Biochemist: The target is a putative beta-lactamase-inhibitor-like PepSY-like domain-containing protein from Rikenellaceae: MVFATEGVKRNAMKKLFIFSLLLLSLSALANDGRPIGQEQLPATARQFIEKYYPNTVVTLARVEGMSIMHREYEVVLSDATRIEFRGNGEWQQVDSREPLPQGIVPREIASYVAERFPRERIVGIERDRYHYEVALESGAELQFDSRFRLTDIDD

The starting nanobody, numbered sequentially, is: QVQLQESGGGLVQAGGSLRLSCAASGTIFGIILMGWYRQAPGKEREFVATISSLGIRGYADSVKGRFTISRDNAKNTVYLQMNSLKPEDTAVYYCAVLLDTRGGGRAFFDYWGQGTQVTVSS

Here is the predicted structure of the unmutated complex.
Amino acid sequence: MVFATEGVKRNAMKKLFIFSLLLLSLSALANDGRPIGQEQLPATARQFIEKYYPNTVVTLARVEGMSIMHREYEVVLSDATRIEFRGNGEWQQVDSREPLPQGIVPREIASYVAERFPRERIVGIERDRYHYEVALESGAELQFDSRFRLTDIDD
Amino acid sequence: QVQLQESGGGLVQAGGSLRLSCAASGTIFGIILMGWYRQAPGKEREFVATISSLGIRGYADSVKGRFTISRDNAKNTVYLQMNSLKPEDTAVYYCAVLLDTRGGGRAFFDYWGQGTQVTVSS
Repeated sequence: MVFATEGVKRNAMKKLFIFSLLLLSLSALANDGRPIGQEQLPATARQFIEKYYPNTVVTLARVEGMSIMHREYEVVLSDATRIEFRGNGEWQQVDSREPLPQGIVPREIASYVAERFPRERIVGIERDRYHYEVALESGAELQFDSRFRLTDIDD
Repeated sequence: QVQLQESGGGLVQAGGSLRLSCAASGTIFGIILMGWYRQAPGKEREFVATISSLGIRGYADSVKGRFTISRDNAKNTVYLQMNSLKPEDTAVYYCAVLLDTRGGGRAFFDYWGQGTQVTVSS
């Protein structure tokens, strides 16, 4: 009773309140996402899913962006994993109900988390040109710079 | 906001069948995935089955061929038909939905039911 109910609800609600209240994400939206078939995803994105999530199916894929140069793709897998891909098919964000497969998180970041938070597993990662952000099962969020050095902890 | 109510759990002998139901109410607009997880005592929660808003289904390997997920859109209800039950299927079964809030970042909402007990006796 205590373990499953608390962990699941707190993680989902915390992620939503922290990120969905940031006005920057709302101001960045250009269009509503348009549904597409998985065959319309970039080859790099399809290869990522096949490599790291071979036992899932794509249940939703959407394309966003006003131009080819700013195109983004959102994917939802049957295990409720959510992936955002850039227009070139490189992943930008991965969130899951389960720990992320090995190989998605940079080795330096994974090693830091394993050493500093040995009872935690990484369930989310987001990257851009300047930093990485990882989400742990507890709901803690760690930010790293582009050289994989820790810059912030929000727990 | 979505409220979930599971039903259909109970005690059954190995080899038997049960049908779980999960009725969703409230703001069901934006639900993109509905499904079932289970947790046995002392174990981590594990994925069982999902069905998307487009009718695409996924199953855990341990239940493929024995469990079938389906939905009734008119009743906003998802079902899990569990056949050929084994003692290792004993767990609390939780209904879960994923809501798309159309935000950037990590803006998806998970909603969970209170769970229904399934006990399979040998």

Structural biologist: All structures and binding outcomes here are predicted from models, not measured.

Biochemist: What does Arg102His/Phe109Arg do in the binder's CDR3?

Structural biologist: Arg102 contacts target Asp32, close to Arg62, while Phe109 touches Met13 and Leu16. The mutant ranks better and becomes the template. In a shifted pose, His102 hydrogen-bonds to Asp32, Arg109 has no steady partner, and binder Val97 gains a backbone hydrogen bond to target Arg97. Less repulsion from Arg62 may help, though neither edit is isolated.

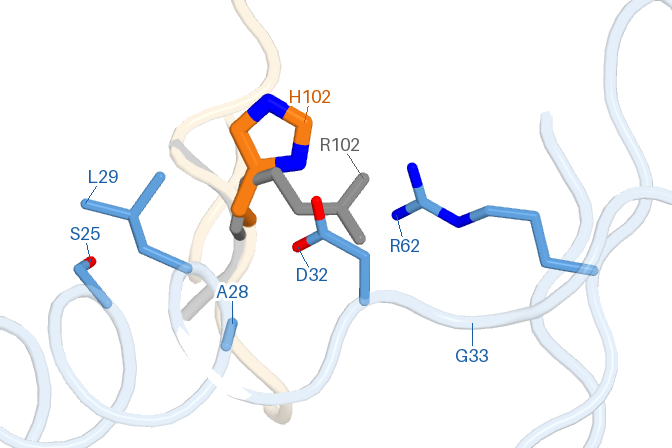
Arg102His near target Ala28, Asp32 and Arg62, with the old side chain gray, the new orange and target residues blue. Throughout, dashed lines are the polar contacts of just the one model drawn; the description keeps to bonds found in a majority of the models.

Biochemist: And Arg106Pro/Asp110Arg, in the same loop?

Structural biologist: Arg106 grazes target residues including Glu126; Asp110 forms salt bridges with target Arg82 and Arg97. The modelled interaction gets much weaker, with no reliable placement. Reversing the charge beside two arginines probably hurts, and proline may constrain the loop.

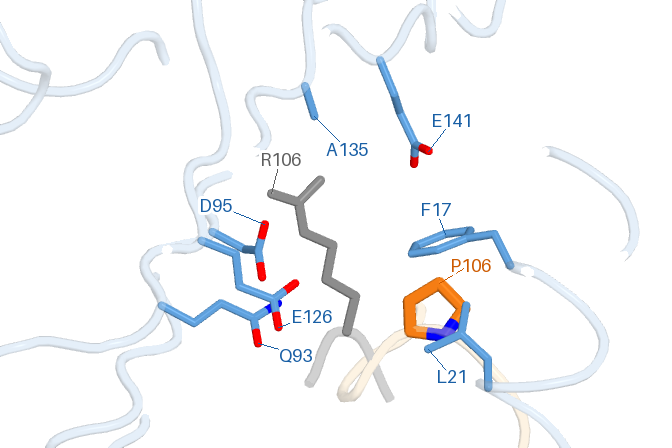
Arg106Pro overlaid on the template pose, near target Gln93, Asp95 and Glu126.

Biochemist: What about Tyr59Phe/Asp110Tyr?

Structural biologist: Tyr59 in CDR2 has no steady contact, whereas Asp110 holds those salt bridges. This ranks far worse, and docking becomes uncertain. Losing the carboxylate is the likelier cause, since tyrosine cannot offset the arginines' charge.

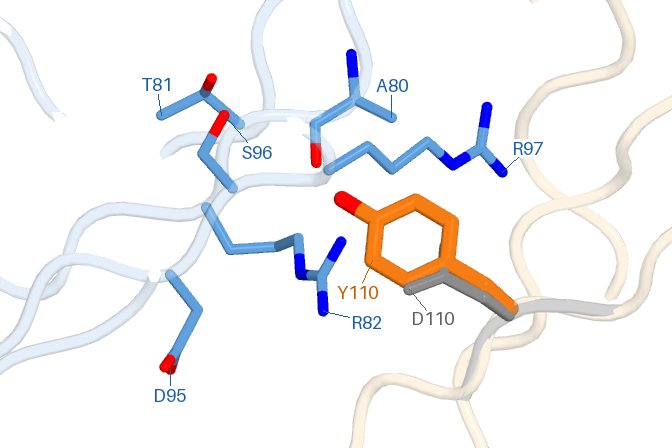
Asp110Tyr overlaid on the template pose, near target Arg82 and Arg97.

Biochemist: How does Thr50Leu/Phe108Gln fare?

Structural biologist: Thr50 in CDR2 rests against target Ser78, and Phe108 in CDR3 covers the target's strand residues Glu74, Val76 and Arg82. The pair is predicted to be very harmful, leaving no convincing complex. Glutamine may cover that surface poorly, or leucine may crowd Ser78.

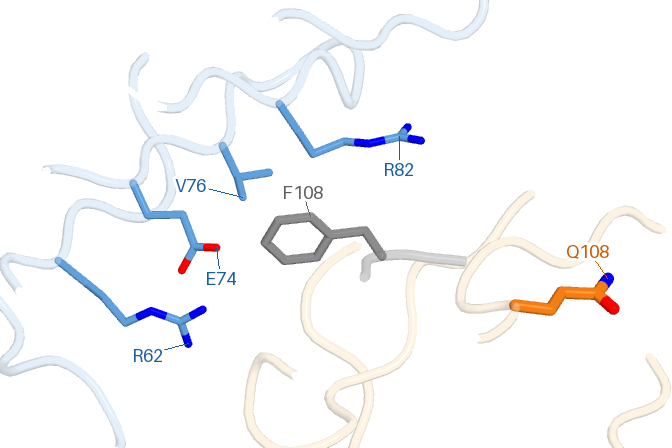
Phe108Gln overlaid on the template pose, near target Glu74, Val76 and Arg82.

Biochemist: And Leu33Tyr/Ile56Ala?

Structural biologist: Leu33 in CDR1 and Ile56 in CDR2 both touch target Thr59, with Leu33 also reaching Ala80. The mutant is predicted to bind much worse and finds no dependable pose. Enlarging one side chain while shrinking the other plausibly spoils the fit around Thr59.

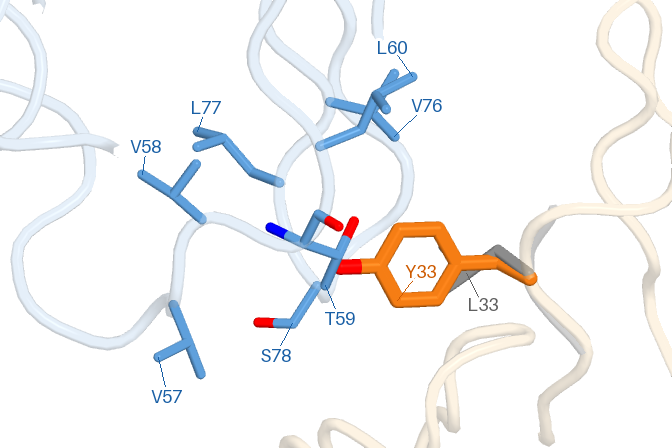
Leu33Tyr overlaid on the template pose, near target Thr59, Leu60 and Val76.

Biochemist: What happens with Leu98Glu/Thr101Gln in CDR3?

Structural biologist: Leu98 lies against target Ala80 and Arg82; Thr101 has no regular partner. It ranks far worse, without a trustworthy pose. Although glutamate could pair with arginine, this spot may need nonpolar packing instead.

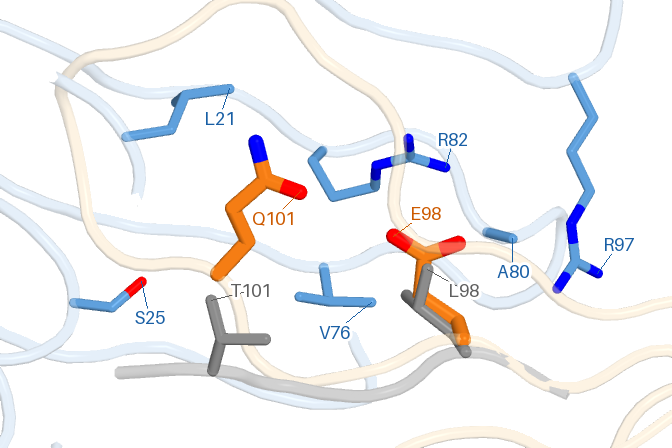
Leu98Glu/Thr101Gln overlaid on the template pose, near target Ala80 and Arg82.

Biochemist: And Ile56Lys/His102Arg?

Structural biologist: Ile56 contacts target Thr59, while His102 touches Ala28 and hydrogen-bonds to Asp32. The modelled interaction weakens sharply, and the binding position is unresolved. Lysine may suit Thr59 poorly, and restoring Arg102 may revive the repulsion from target Arg62.

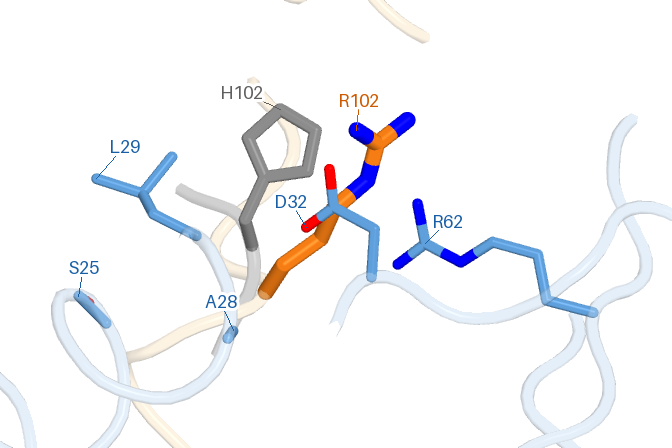
His102Arg overlaid on the template pose, near target Ala28, Asp32 and Arg62.

Biochemist: What of Arg57Ile/Ala107Gly?

Structural biologist: Arg57 in CDR2 brushes target Val57, and Ala107 in CDR3 makes no lasting contact. The modelled interaction gets stronger, so this becomes the template. The pose shifts, but Ile57 still only skims Val57 and Gly107 grazes target Lys9. Such faint contacts don't explain the gain.

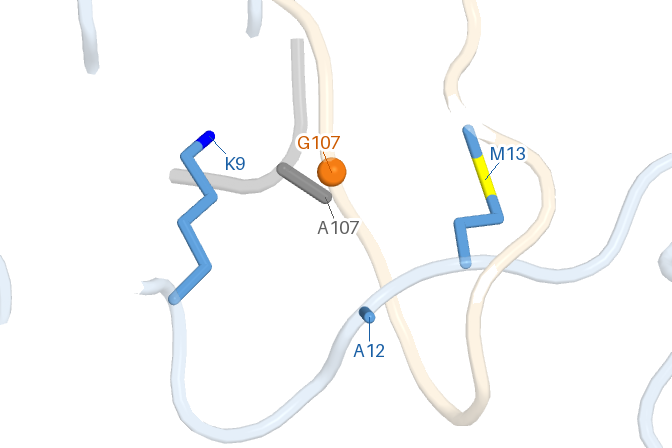
Ala107Gly near target Lys9, Ala12 and Met13, with the previous binder overlaid on the new pose.

Biochemist: How about Ile56Tyr/Ala96Trp?

Structural biologist: Ile56 sits against target Thr59, and Ala96, at the base of CDR3, just reaches target Arg97. These edits are predicted to be very harmful, and no clear pose emerges. Either large ring may simply not fit.

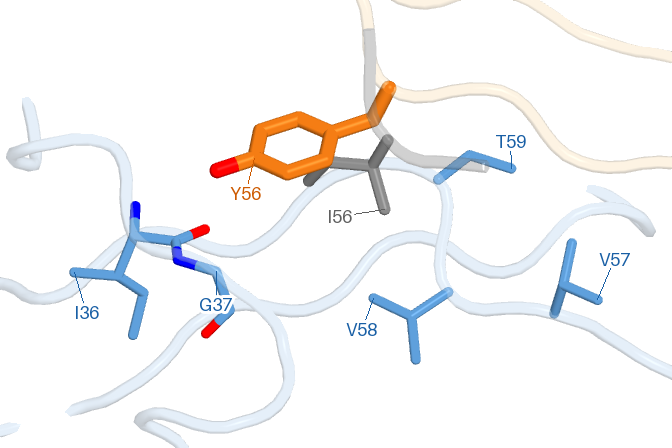
Ile56Tyr near target Val57, Val58 and Thr59.

Biochemist: And Leu98Ile/His102Tyr?

Structural biologist: Leu98 contacts target Ala80 and Arg82, while His102 has no steady partner in this template. The mutant ranks far worse. Its pose shifts, yet Ile98 keeps both contacts, Tyr102 gains none, and binder Phe47 adds a backbone hydrogen bond to target Glu98. The contacts leave the drop unexplained.

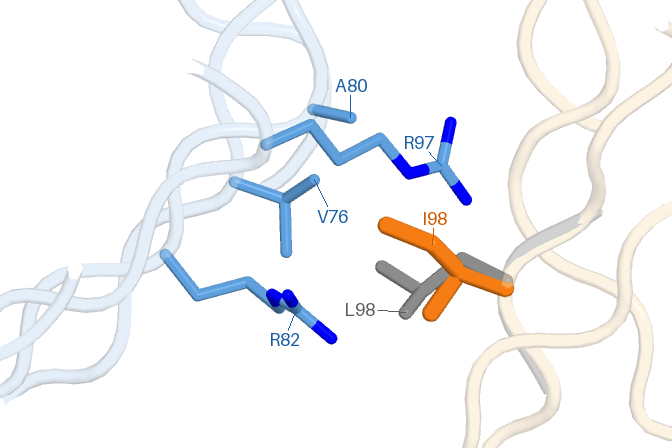
Leu98Ile near target Ala80 and Arg82, with the previous binder overlaid on the new pose.

Biochemist: What does Val97Asn/Gly104Glu do in CDR3?

Structural biologist: Binder Val97 makes a backbone hydrogen bond to target Arg97, and Gly104 brushes target Asn31. Predicted binding is much worse, with no credible placement. Asparagine has the same backbone groups, so altered loop shape from either edit is a possible cause.

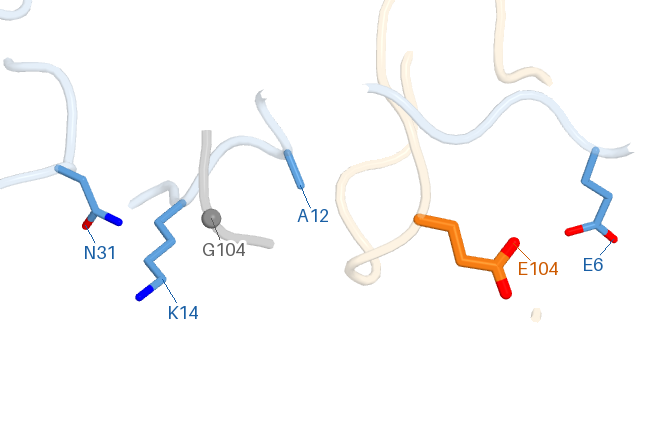
Gly104Glu overlaid on the template pose, near target Lys14 and Asn31.

Biochemist: And Phe108Tyr/Asp110Phe?

Structural biologist: Phe108 covers target Glu74, Val76 and Arg82, and Asp110 pairs with Arg82 and Arg97. The modelled interaction is far weaker. In a shifted pose, Tyr108 keeps its packing and hydrogen-bonds to Glu74, while Phe110 touches Ala80 and Arg97. However, both salt bridges vanish, along with binder Val97's hydrogen bond and Leu98's packing. Those losses probably outweigh the additions.

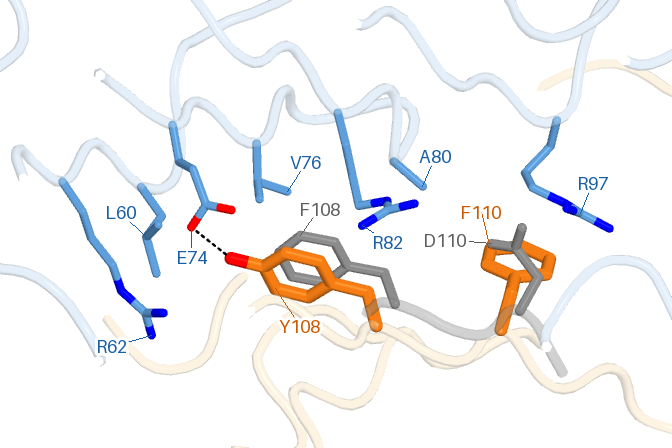
Phe108Tyr/Asp110Phe near target Glu74, Val76, Arg82 and Arg97.

Biochemist: What about Leu54Glu/Gly103Ser?

Structural biologist: Neither Leu54 in CDR2 nor Gly103 in CDR3 steadily touches the target. The mutant is predicted to bind better and takes over as the template. The new residues make no steady contacts either; the pose shifts and Leu98 leaves target Ala80. Any benefit seems indirect.

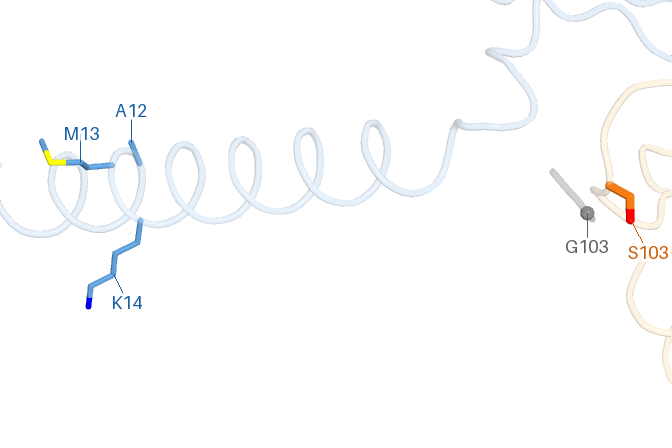
Gly103Ser near target Ala12, Met13 and Lys14.

Biochemist: And Ile32Val/Gly104Arg?

Structural biologist: Ile32 in CDR1 rests on target Val76, and Gly104 now has no regular partner. The pair is predicted to be harmless but no help, so the template stays. Val32 contacts target Leu60 instead, and Arg104 finds no partner. His102, which meets target Asp32 again in this template, switches to hydrogen bonds with Arg62 and Glu74. These exchanges may roughly balance.

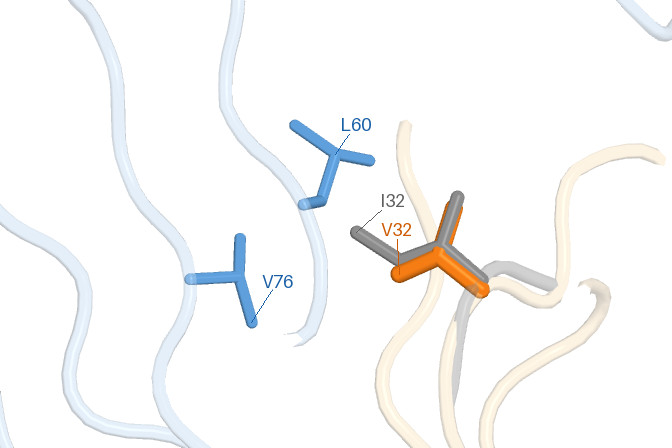
Ile32Val near target Leu60 and Val76.

Biochemist: How does Ile56Tyr/His102Leu fare?

Structural biologist: Ile56 touches target Thr59, and His102 hydrogen-bonds to Asp32. It ranks much worse, with docking uncertain. Leucine's side chain cannot make that bond, and tyrosine may again be too bulky.

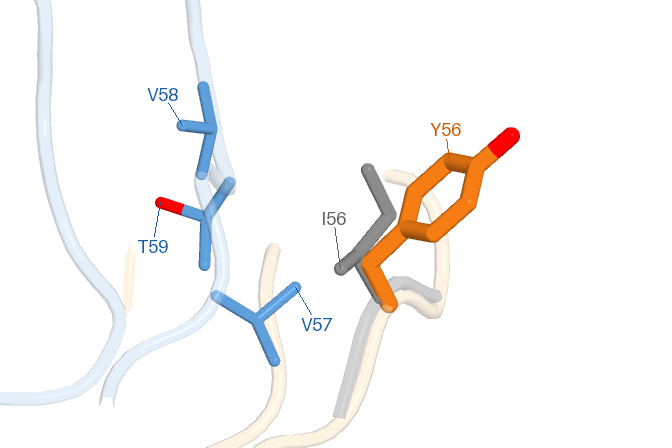
Ile56Tyr overlaid on the template pose, near target Val57, Val58 and Thr59.

Biochemist: And Thr50Tyr/Ile57Trp in CDR2?

Structural biologist: Thr50 nestles against target Ser78 and hydrogen-bonds to its backbone, while Ile57 skims target Val57. The modelled interaction gets far weaker, with no reliable pose. The larger rings may crowd these target loops and break that bond.

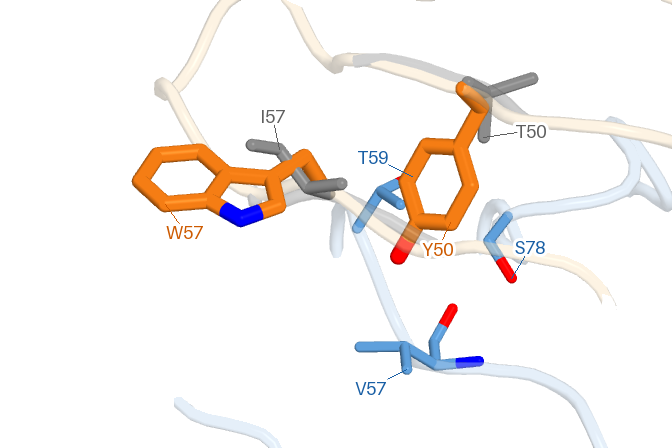
Thr50Tyr/Ile57Trp overlaid on the template pose, near target Val57, Thr59 and Ser78.

Biochemist: Which design is best overall?

Structural biologist: The template carrying Leu54Glu/Arg57Ile/Arg102His/Gly103Ser/Ala107Gly/Phe109Arg ranks far better than the start and has a confidently predicted interface: QVQLQESGGGLVQAGGSLRLSCAASGTIFGIILMGWYRQAPGKEREFVATISSEGIIGYADSVKGRFTISRDNAKNTVYLQMNSLKPEDTAVYYCAVLLDTHSGGRGFRDYWGQGTQVTVSS

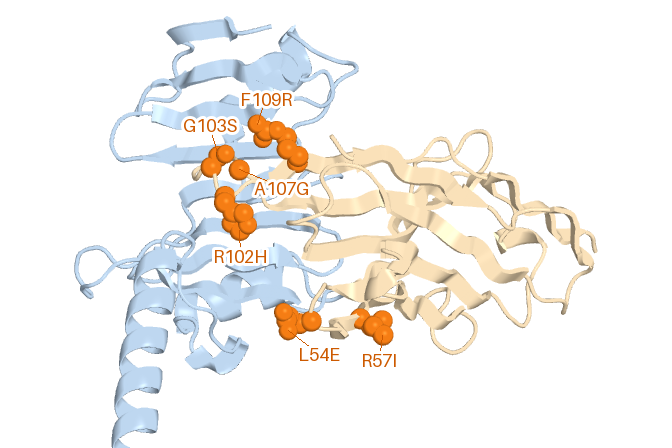
The final complex, with the target pale blue, the binder pale orange and changed side chains as orange spheres.

Biochemist: What does this target want from a binder?

Structural biologist: The predictions favor aspartate at binder position 110, between target Arg82 and Arg97, with binder Asp100 and Glu44 pairing with target Arg62 and Arg121. They favor nonpolar cover for the target's strands: Leu33 and Ile56 on Thr59, isoleucine or valine at 32 near Val76 and Leu60, Leu98 on Arg82, and aromatic Phe108 across Glu74, Val76 and Arg82. Small, polar Thr50 suits target Ser78, and His102 offers hydrogen bonds near Asp32. Framework Tyr37, Arg45, Phe47 and Trp112 meet the target loops around Asp79 and Arg97.

The predictions argue against removing the charge at 110, adding bulk at 33, 50 or 96, replacing Ile56, or making 98 or 108 strongly polar. The gains mostly involve positions with little direct contact, and since every mutant pairs two edits, each single-position preference remains an inference.